Substitutions in a minibinder directed at ribosomal silencing factor RsfS

The target was RsfS from Verrucomicrobiota, a bacterial factor that keeps the ribosomal subunits from joining. The site combined a largely hydrophobic face of β-strands with neighbouring loops and a helical segment near the C-terminus. All structures and effects described here came from computational prediction and might not hold for real binding.

Target sequence: MSTKTKAELKGEELLAICCKTLDDAKAENIVALDVRGVSSITNYLVLASALAEPHLRALRRDLDKALKDHKVKILGVDEGDFSGWAVVDAFDVMIHLFSPETRDTYKLEALWKDGVSVDVEKLLGA

Starting minibinder, 63 residues: SEAEERRRSELYSLEVADLGMRQGFLDESHKEEVRRIFSEEPNALKAMLEALIMLMSEYVKNQ

Predicted structure:
């Protein structure tokens, strides 16, 4: 039995907040994957593209703020040594943010090809 | 906590190794390199990102 209340954000509710935050901040190519049964470290994966490096920093900042405002525990990495790639680990959801060049260079979706695509527009209420 | 963070680091290391195996670019050098990265970088998420960069660079080269 969990020691946390039902008020703790998890699963699709947390996923929706992450995707909404990124969409509101004008991230492009938002992809959400259900990786339950595929990943041992998270349940959902979100990938999104920034338009440029300053936008990437803004996306990460907005995401950090939204998650902290909802009292979601997170781990993040400063992208100093990883230009064009940022990661936010919110445990139930892991978010990868890319500059456009880095998104094309590494093609991270291929690593998670066994994940199940989640309809992001449905999460956003479109 | 420190114990929760150490457990997370172990999970990251296993995840990267498992993904490399499932995607077919696993050999012992990849597994050894992942272990080295995690042993040398105390920040678990940073180590995971370094390991992912290594793995995805190899994947892209082999396309």

In the starting model, binder helix 1 lay against target Ser39, Ile41, Asp89 and Trp112, while helix 3 ran from target Leu75 across Trp85 to Tyr106 and Leu111. All substitutions were made in the binder, each on the running best, and were kept only where stated.

1. The predicted effect of Tyr12→Lys on affinity was detrimental. In helix 1, the tyrosine had rested against target Ile41 and hydrogen-bonded to Asp89. Lysine kept the first contact and formed a salt bridge with Asp89, but binder Arg8 lost its hold on target Ile41. The new charge pair apparently did not compensate for the missing ring and the disturbed neighbour.

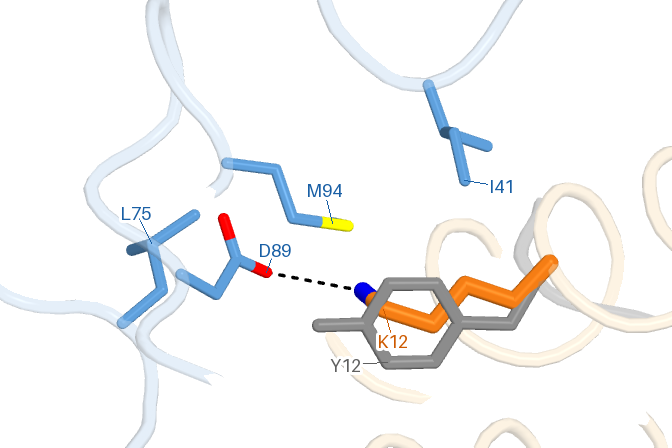
Tyr12→Lys near target Ile41 and Asp89, with the old side chain gray, the new one orange and target residues blue. Throughout, dashed lines are the polar contacts of just the one model drawn; a bond that most other predictions lack is treated as absent in the text.

2. Relative to the running best, Ile53→Val was expected to bind worse. The helix 3 isoleucine had touched target Phe82, Trp85 and Tyr106, whereas valine reached only Tyr106, and the binder shifted position. With one carbon fewer, valine was probably too short to span these aromatic residues.

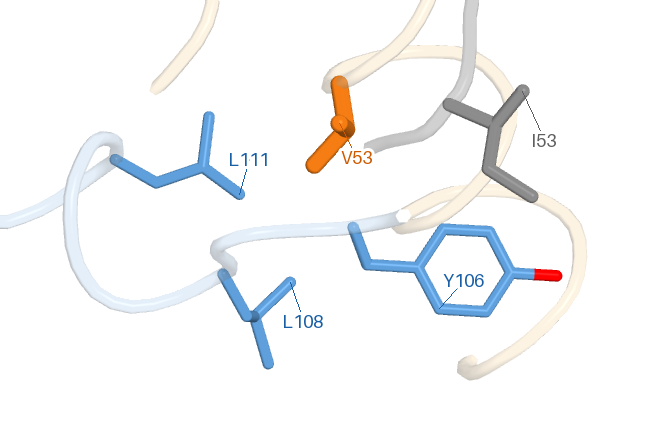
Ile53→Val near target Tyr106, Leu108 and Leu111, with the old binder superimposed on the new pose.

3. The modelled consequence of Tyr12→Asp with Leu52→Met was greatly weakened binding. The binder could no longer be placed reliably, so the new contacts were unknown. Aspartate may have repelled target Asp89, and methionine may have fitted target Trp85 less well than leucine, but the two effects could not be separated.

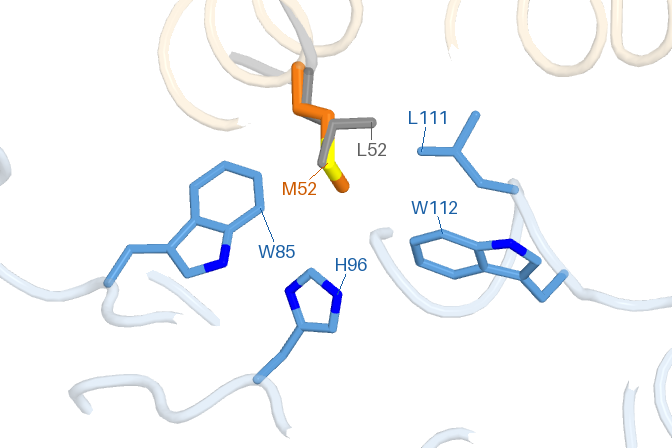
Leu52→Met with target Trp85, His96, Leu111 and Trp112.

4. Arg8→Asn with Tyr59→Leu had a detrimental effect on computed affinity. Arginine had formed a salt bridge with target Asp89, hydrogen-bonded to the Ile41 backbone and lain against Phe91; the short, neutral asparagine only grazed Leu75 and Phe91. Near the end of helix 3, leucine lost the tyrosine's contact with target Ala110. Either loss could have mattered.

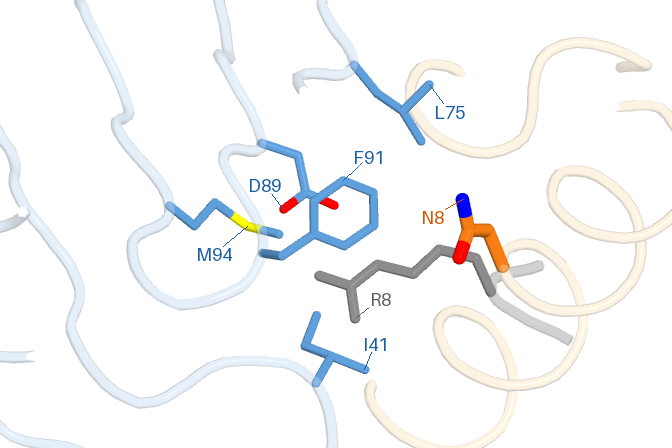
Arg8→Asn with target Ile41, Leu75, Asp89 and Phe91.

5. Compared with the running best, Glu15→Leu was predicted to bind worse. The helix 1 glutamate had hydrogen-bonded to target Ser39 and Ser40 and touched Ile41 and Trp112. Leucine retained only Ile41, suggesting that this serine loop needed a hydrogen-bond acceptor more than added hydrophobic surface.

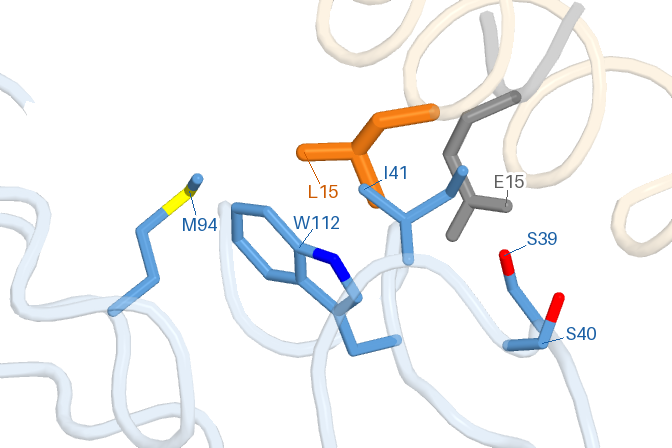
Glu15→Leu with target Ser39, Ser40, Ile41 and Trp112.

6. The expected consequence of Met48→Phe with Leu49→Phe was weakened binding. In helix 3, Phe48 kept target Met94 and added Ile41, while Phe49 met target Phe82, Trp85 and Val87, as leucine had. Binder Leu45 and Val60 lost target Val77 and Tyr106, respectively, so the added bulk may have unsettled the helix.

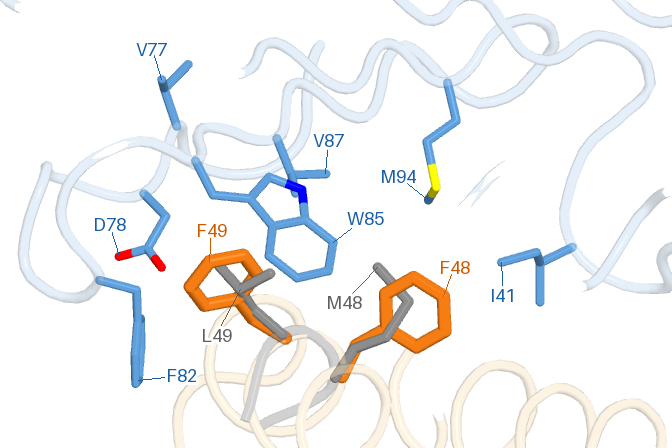
Met48→Phe and Leu49→Phe with target Ile41, Phe82, Trp85, Val87 and Met94.

7. Leu49→Phe alone was detrimental to predicted affinity. The ring kept the leucine's partners and added target Ala86, but binder Val60 again parted from target Tyr106. A local gain in contact seemed to come at the expense of fit further along helix 3.

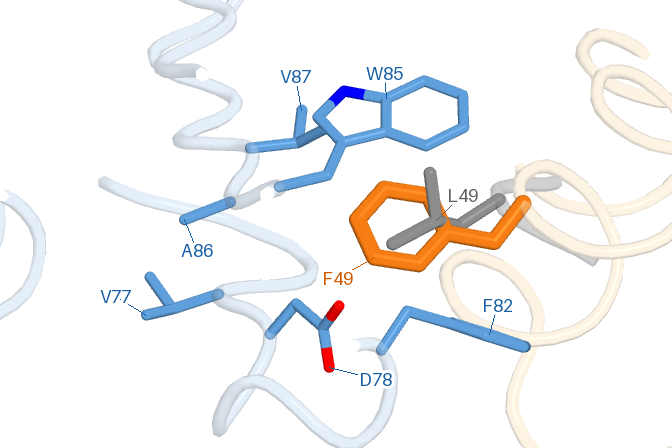
Leu49→Phe with target Phe82, Trp85, Ala86 and Val87.

8. Relative to the running best, Arg8→His with Lys46→Val was computed to bind worse. Valine preserved the lysine's contact with target Phe82. Histidine retained target Phe91 but lost the Asp89 salt bridge and the Ile41 contacts. This pointed to position 8, although that substitution was not tested alone.

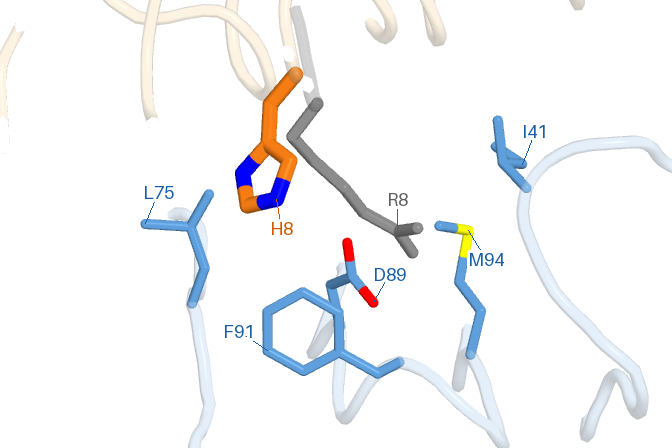
Arg8→His with target Ile41, Asp89 and Phe91.

9. The predicted consequence of Val16→Phe with Leu19→Ile was greatly strengthened binding. Valine had made no stable target contact, whereas phenylalanine reached from helix 1 to target Leu108, Leu111 and Trp112. Isoleucine kept the leucine's contacts with the latter two. Binder Tyr12 also exchanged its hydrogen bond to target Asp89 for one to His96. Filling a vacant hydrophobic patch was a plausible explanation, though neither substitution was isolated. Both were carried forward.

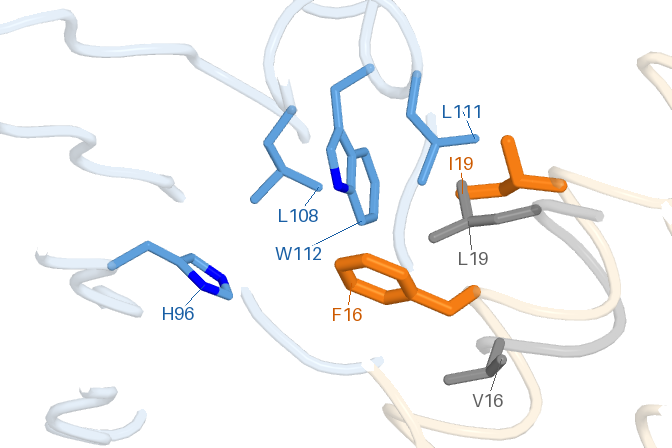
Val16→Phe and Leu19→Ile with target His96, Leu108, Leu111 and Trp112.

10. The effect of Arg8→Lys with Tyr59→Leu on modelled affinity was strongly detrimental. Lysine kept the salt bridge to target Asp89 but lost the hydrogen bonds to the Ile41 and Phe91 backbones. Binder residue 59 made only marginal contact before and after. Charge alone may not have replaced arginine's branched set of hydrogen-bond donors, although removing the tyrosine could also have contributed.

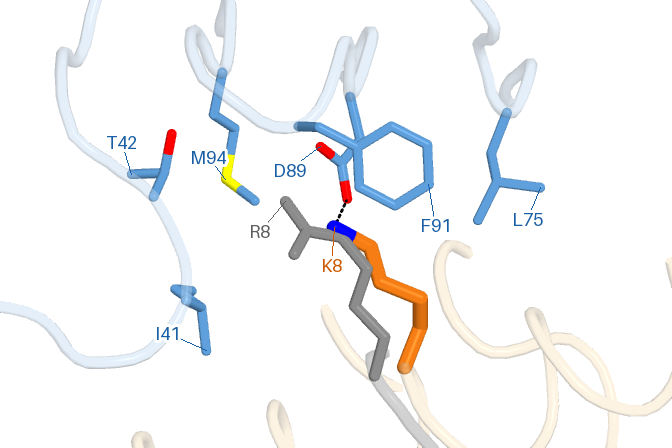
Arg8→Lys with target Ile41, Leu75, Asp89 and Phe91.

11. Against the running best, Glu5→Arg with Leu49→Phe was expected to bind worse. Arginine, early in helix 1, stayed against target Leu75 and added a hydrogen bond to its backbone. Phenylalanine extended beyond target Trp85 to Phe82, Ala86 and Val87, but binder Met56 lost Trp85. The result agreed with design 7 and left the arginine's own effect unresolved.

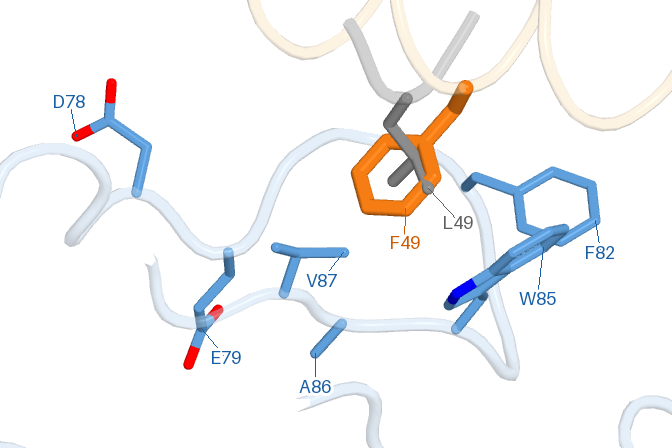
Leu49→Phe among target Phe82, Trp85, Ala86 and Val87.

12. The computed consequence of Leu45→Met with Met48→Gln was strengthened binding. Binder Met45 kept target Leu75, Gly76 and Val77 and also reached Asp78, Val87 and Asp89. Gln48 only brushed target Val87, against which the original methionine had packed. A longer, flexible side chain at position 45 may have followed this surface better, but credit could not be divided. Both substitutions were kept.

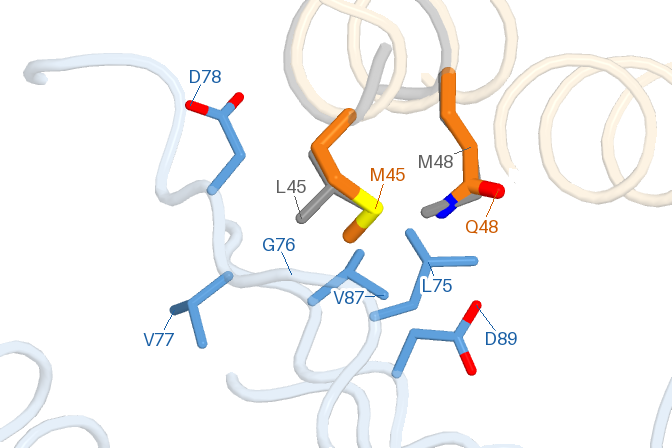
Leu45→Met and Met48→Gln with target Leu75, Val77, Asp78, Val87 and Asp89.

13. Essentially no effect on affinity was expected from Lys46→Arg. Both side chains only skimmed target Asp78, consistent with a peripheral helix 3 position where one positive residue served as well as the other.

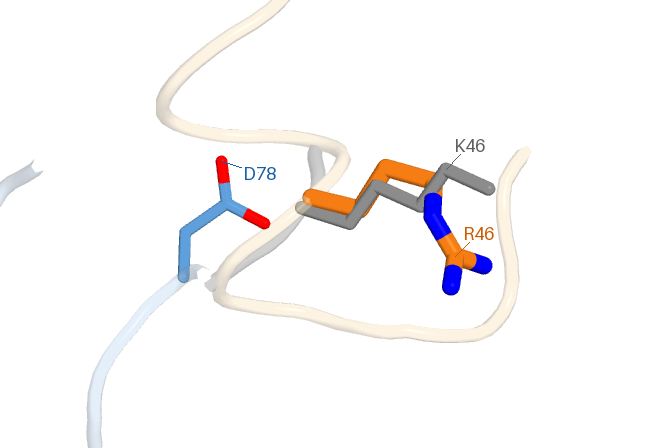
Lys46→Arg beside target Asp78.

14. Relative to the running best, Glu58→Asp was predicted to bind better. Neither acid made stable contact with the target. However, the adjacent binder Tyr59 gained hydrogen bonds to the backbones of target Ala110 and Leu111, while binder Gln23 and Phe25 stopped packing against Leu111. The benefit was presumably indirect, perhaps through the seating of the end of helix 3. Asp58 was carried forward.

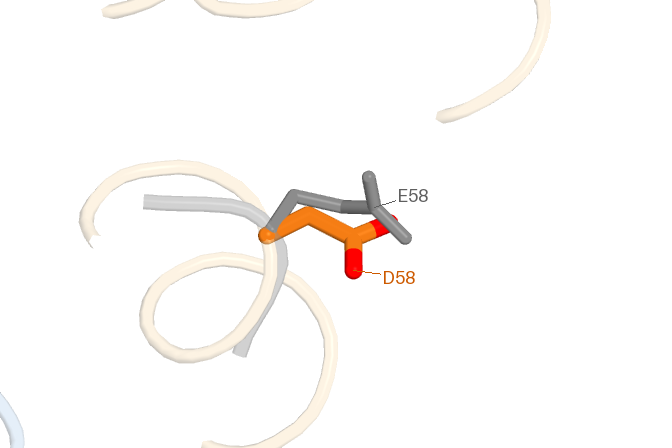
Glu58→Asp, with no target residue near enough to be drawn.

15. The modelled consequence of Phe16→Met with Lys46→Arg was roughly preserved binding. Methionine kept target Leu111 and Trp112 but not Leu108, and binder residue 46 had no consistent partner in either form. The hydrophobic patch appeared to accept a long aliphatic side chain in place of a ring. The running best was unchanged.

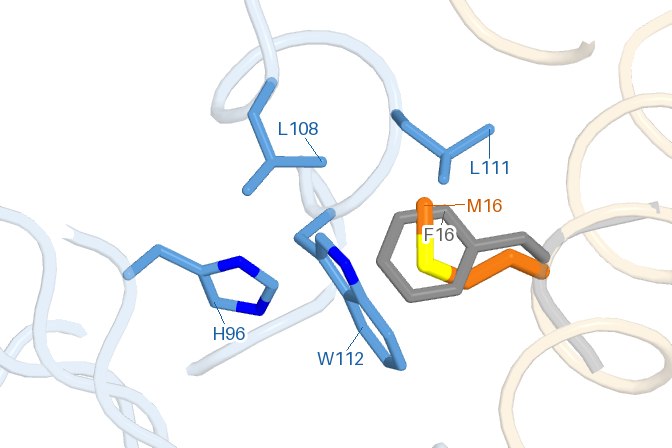
Phe16→Met with target Leu108, Leu111 and Trp112.

16. Tyr12→Leu with Tyr59→Met was strongly detrimental to expected affinity. Leucine still touched target Ile41 and Met94 but lost the packing and hydrogen bond with His96. Methionine lost the hydrogen bonds to the target Ala110 and Leu111 backbones and scarcely reached Leu111. Each tyrosine had combined a ring with a hydroxyl, which nonpolar replacements probably could not match, though their separate contributions were unknown.

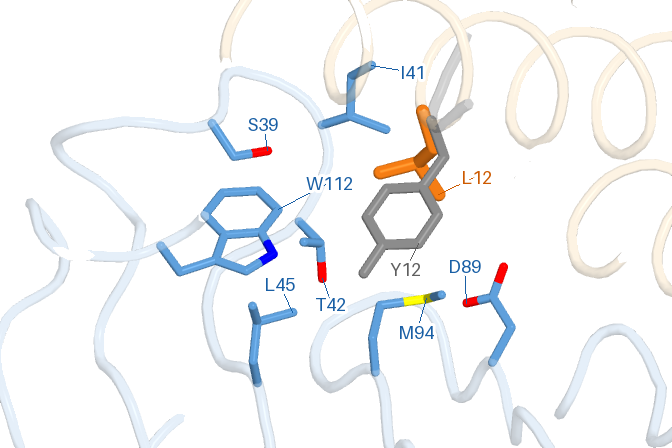
Tyr12→Leu with target Ile41, Thr42 and Met94.

17. Compared with the running best, Ser57→Arg was predicted to bind about equally well. Both residues made only glancing contact from helix 3 to target Tyr106, so the added length and charge apparently found no partner.

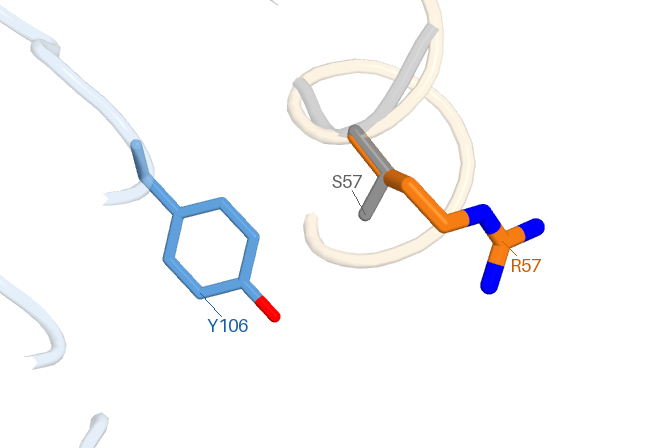
Ser57→Arg beside target Tyr106.

18. The computed consequence of Ile19→Pro with Ile53→Leu was greatly weakened binding. Binder Ile19 had covered target Leu111 and Trp112, and binder Ile53 had met target Trp85, but the variant yielded no trustworthy binding geometry. Proline, which lacks a backbone amide hydrogen, probably disrupted helix 1, although a cost from the leucine could not be excluded.

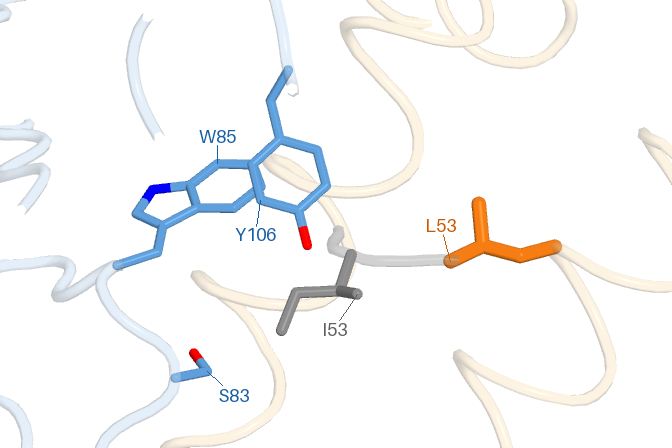
Ile53→Leu near target Ser83, Trp85 and Tyr106, with the variant superimposed on the earlier design's pose.

The best overall was design 14, which carried Val16→Phe, Leu19→Ile, Leu45→Met, Met48→Gln and Glu58→Asp. Its interface was modelled with confidence, and it was predicted to bind far better than the starting minibinder.

Final sequence: SEAEERRRSELYSLEFADIGMRQGFLDESHKEEVRRIFSEEPNAMKAQLEALIMLMSDYVKNQ

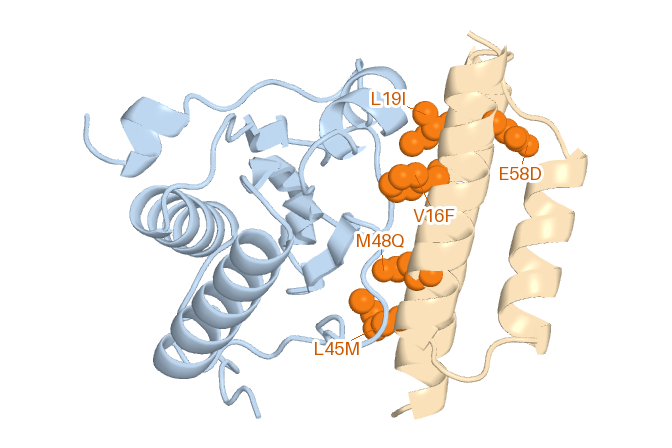
The final complex, with the target pale blue, the binder pale orange and side chains that differ from the start as orange spheres.

On binder helix 1, the predictions favored specific polar contacts beside a hydrophobic cluster. Arg8 engaged target Asp89 and the nearby backbone, Tyr12 met target Ile41, Met94 and His96, and Glu15 accepted hydrogen bonds from target Ser39 and Ser40. A large nonpolar residue at binder position 16, phenylalanine or methionine, joined Ile19 in covering target Leu111 and Trp112.

On helix 3, they favored aliphatic side chains: Met45, introduced with Gln48, against the target loop at Leu75, and Leu49, Leu52, Ile53 and Met56 around target Trp85. Binder Tyr59, with Asp58 beside it, bonded to the target backbone at Ala110 and Leu111. Binder positions 46 and 57 tolerated arginine without benefit. The predictions disfavored leucine at binder position 15, phenylalanine at 49, valine at 53 and lysine at 12. On the evidence of paired substitutions only, they also disfavored replacing Arg8 or Tyr59 and placing proline within helix 1.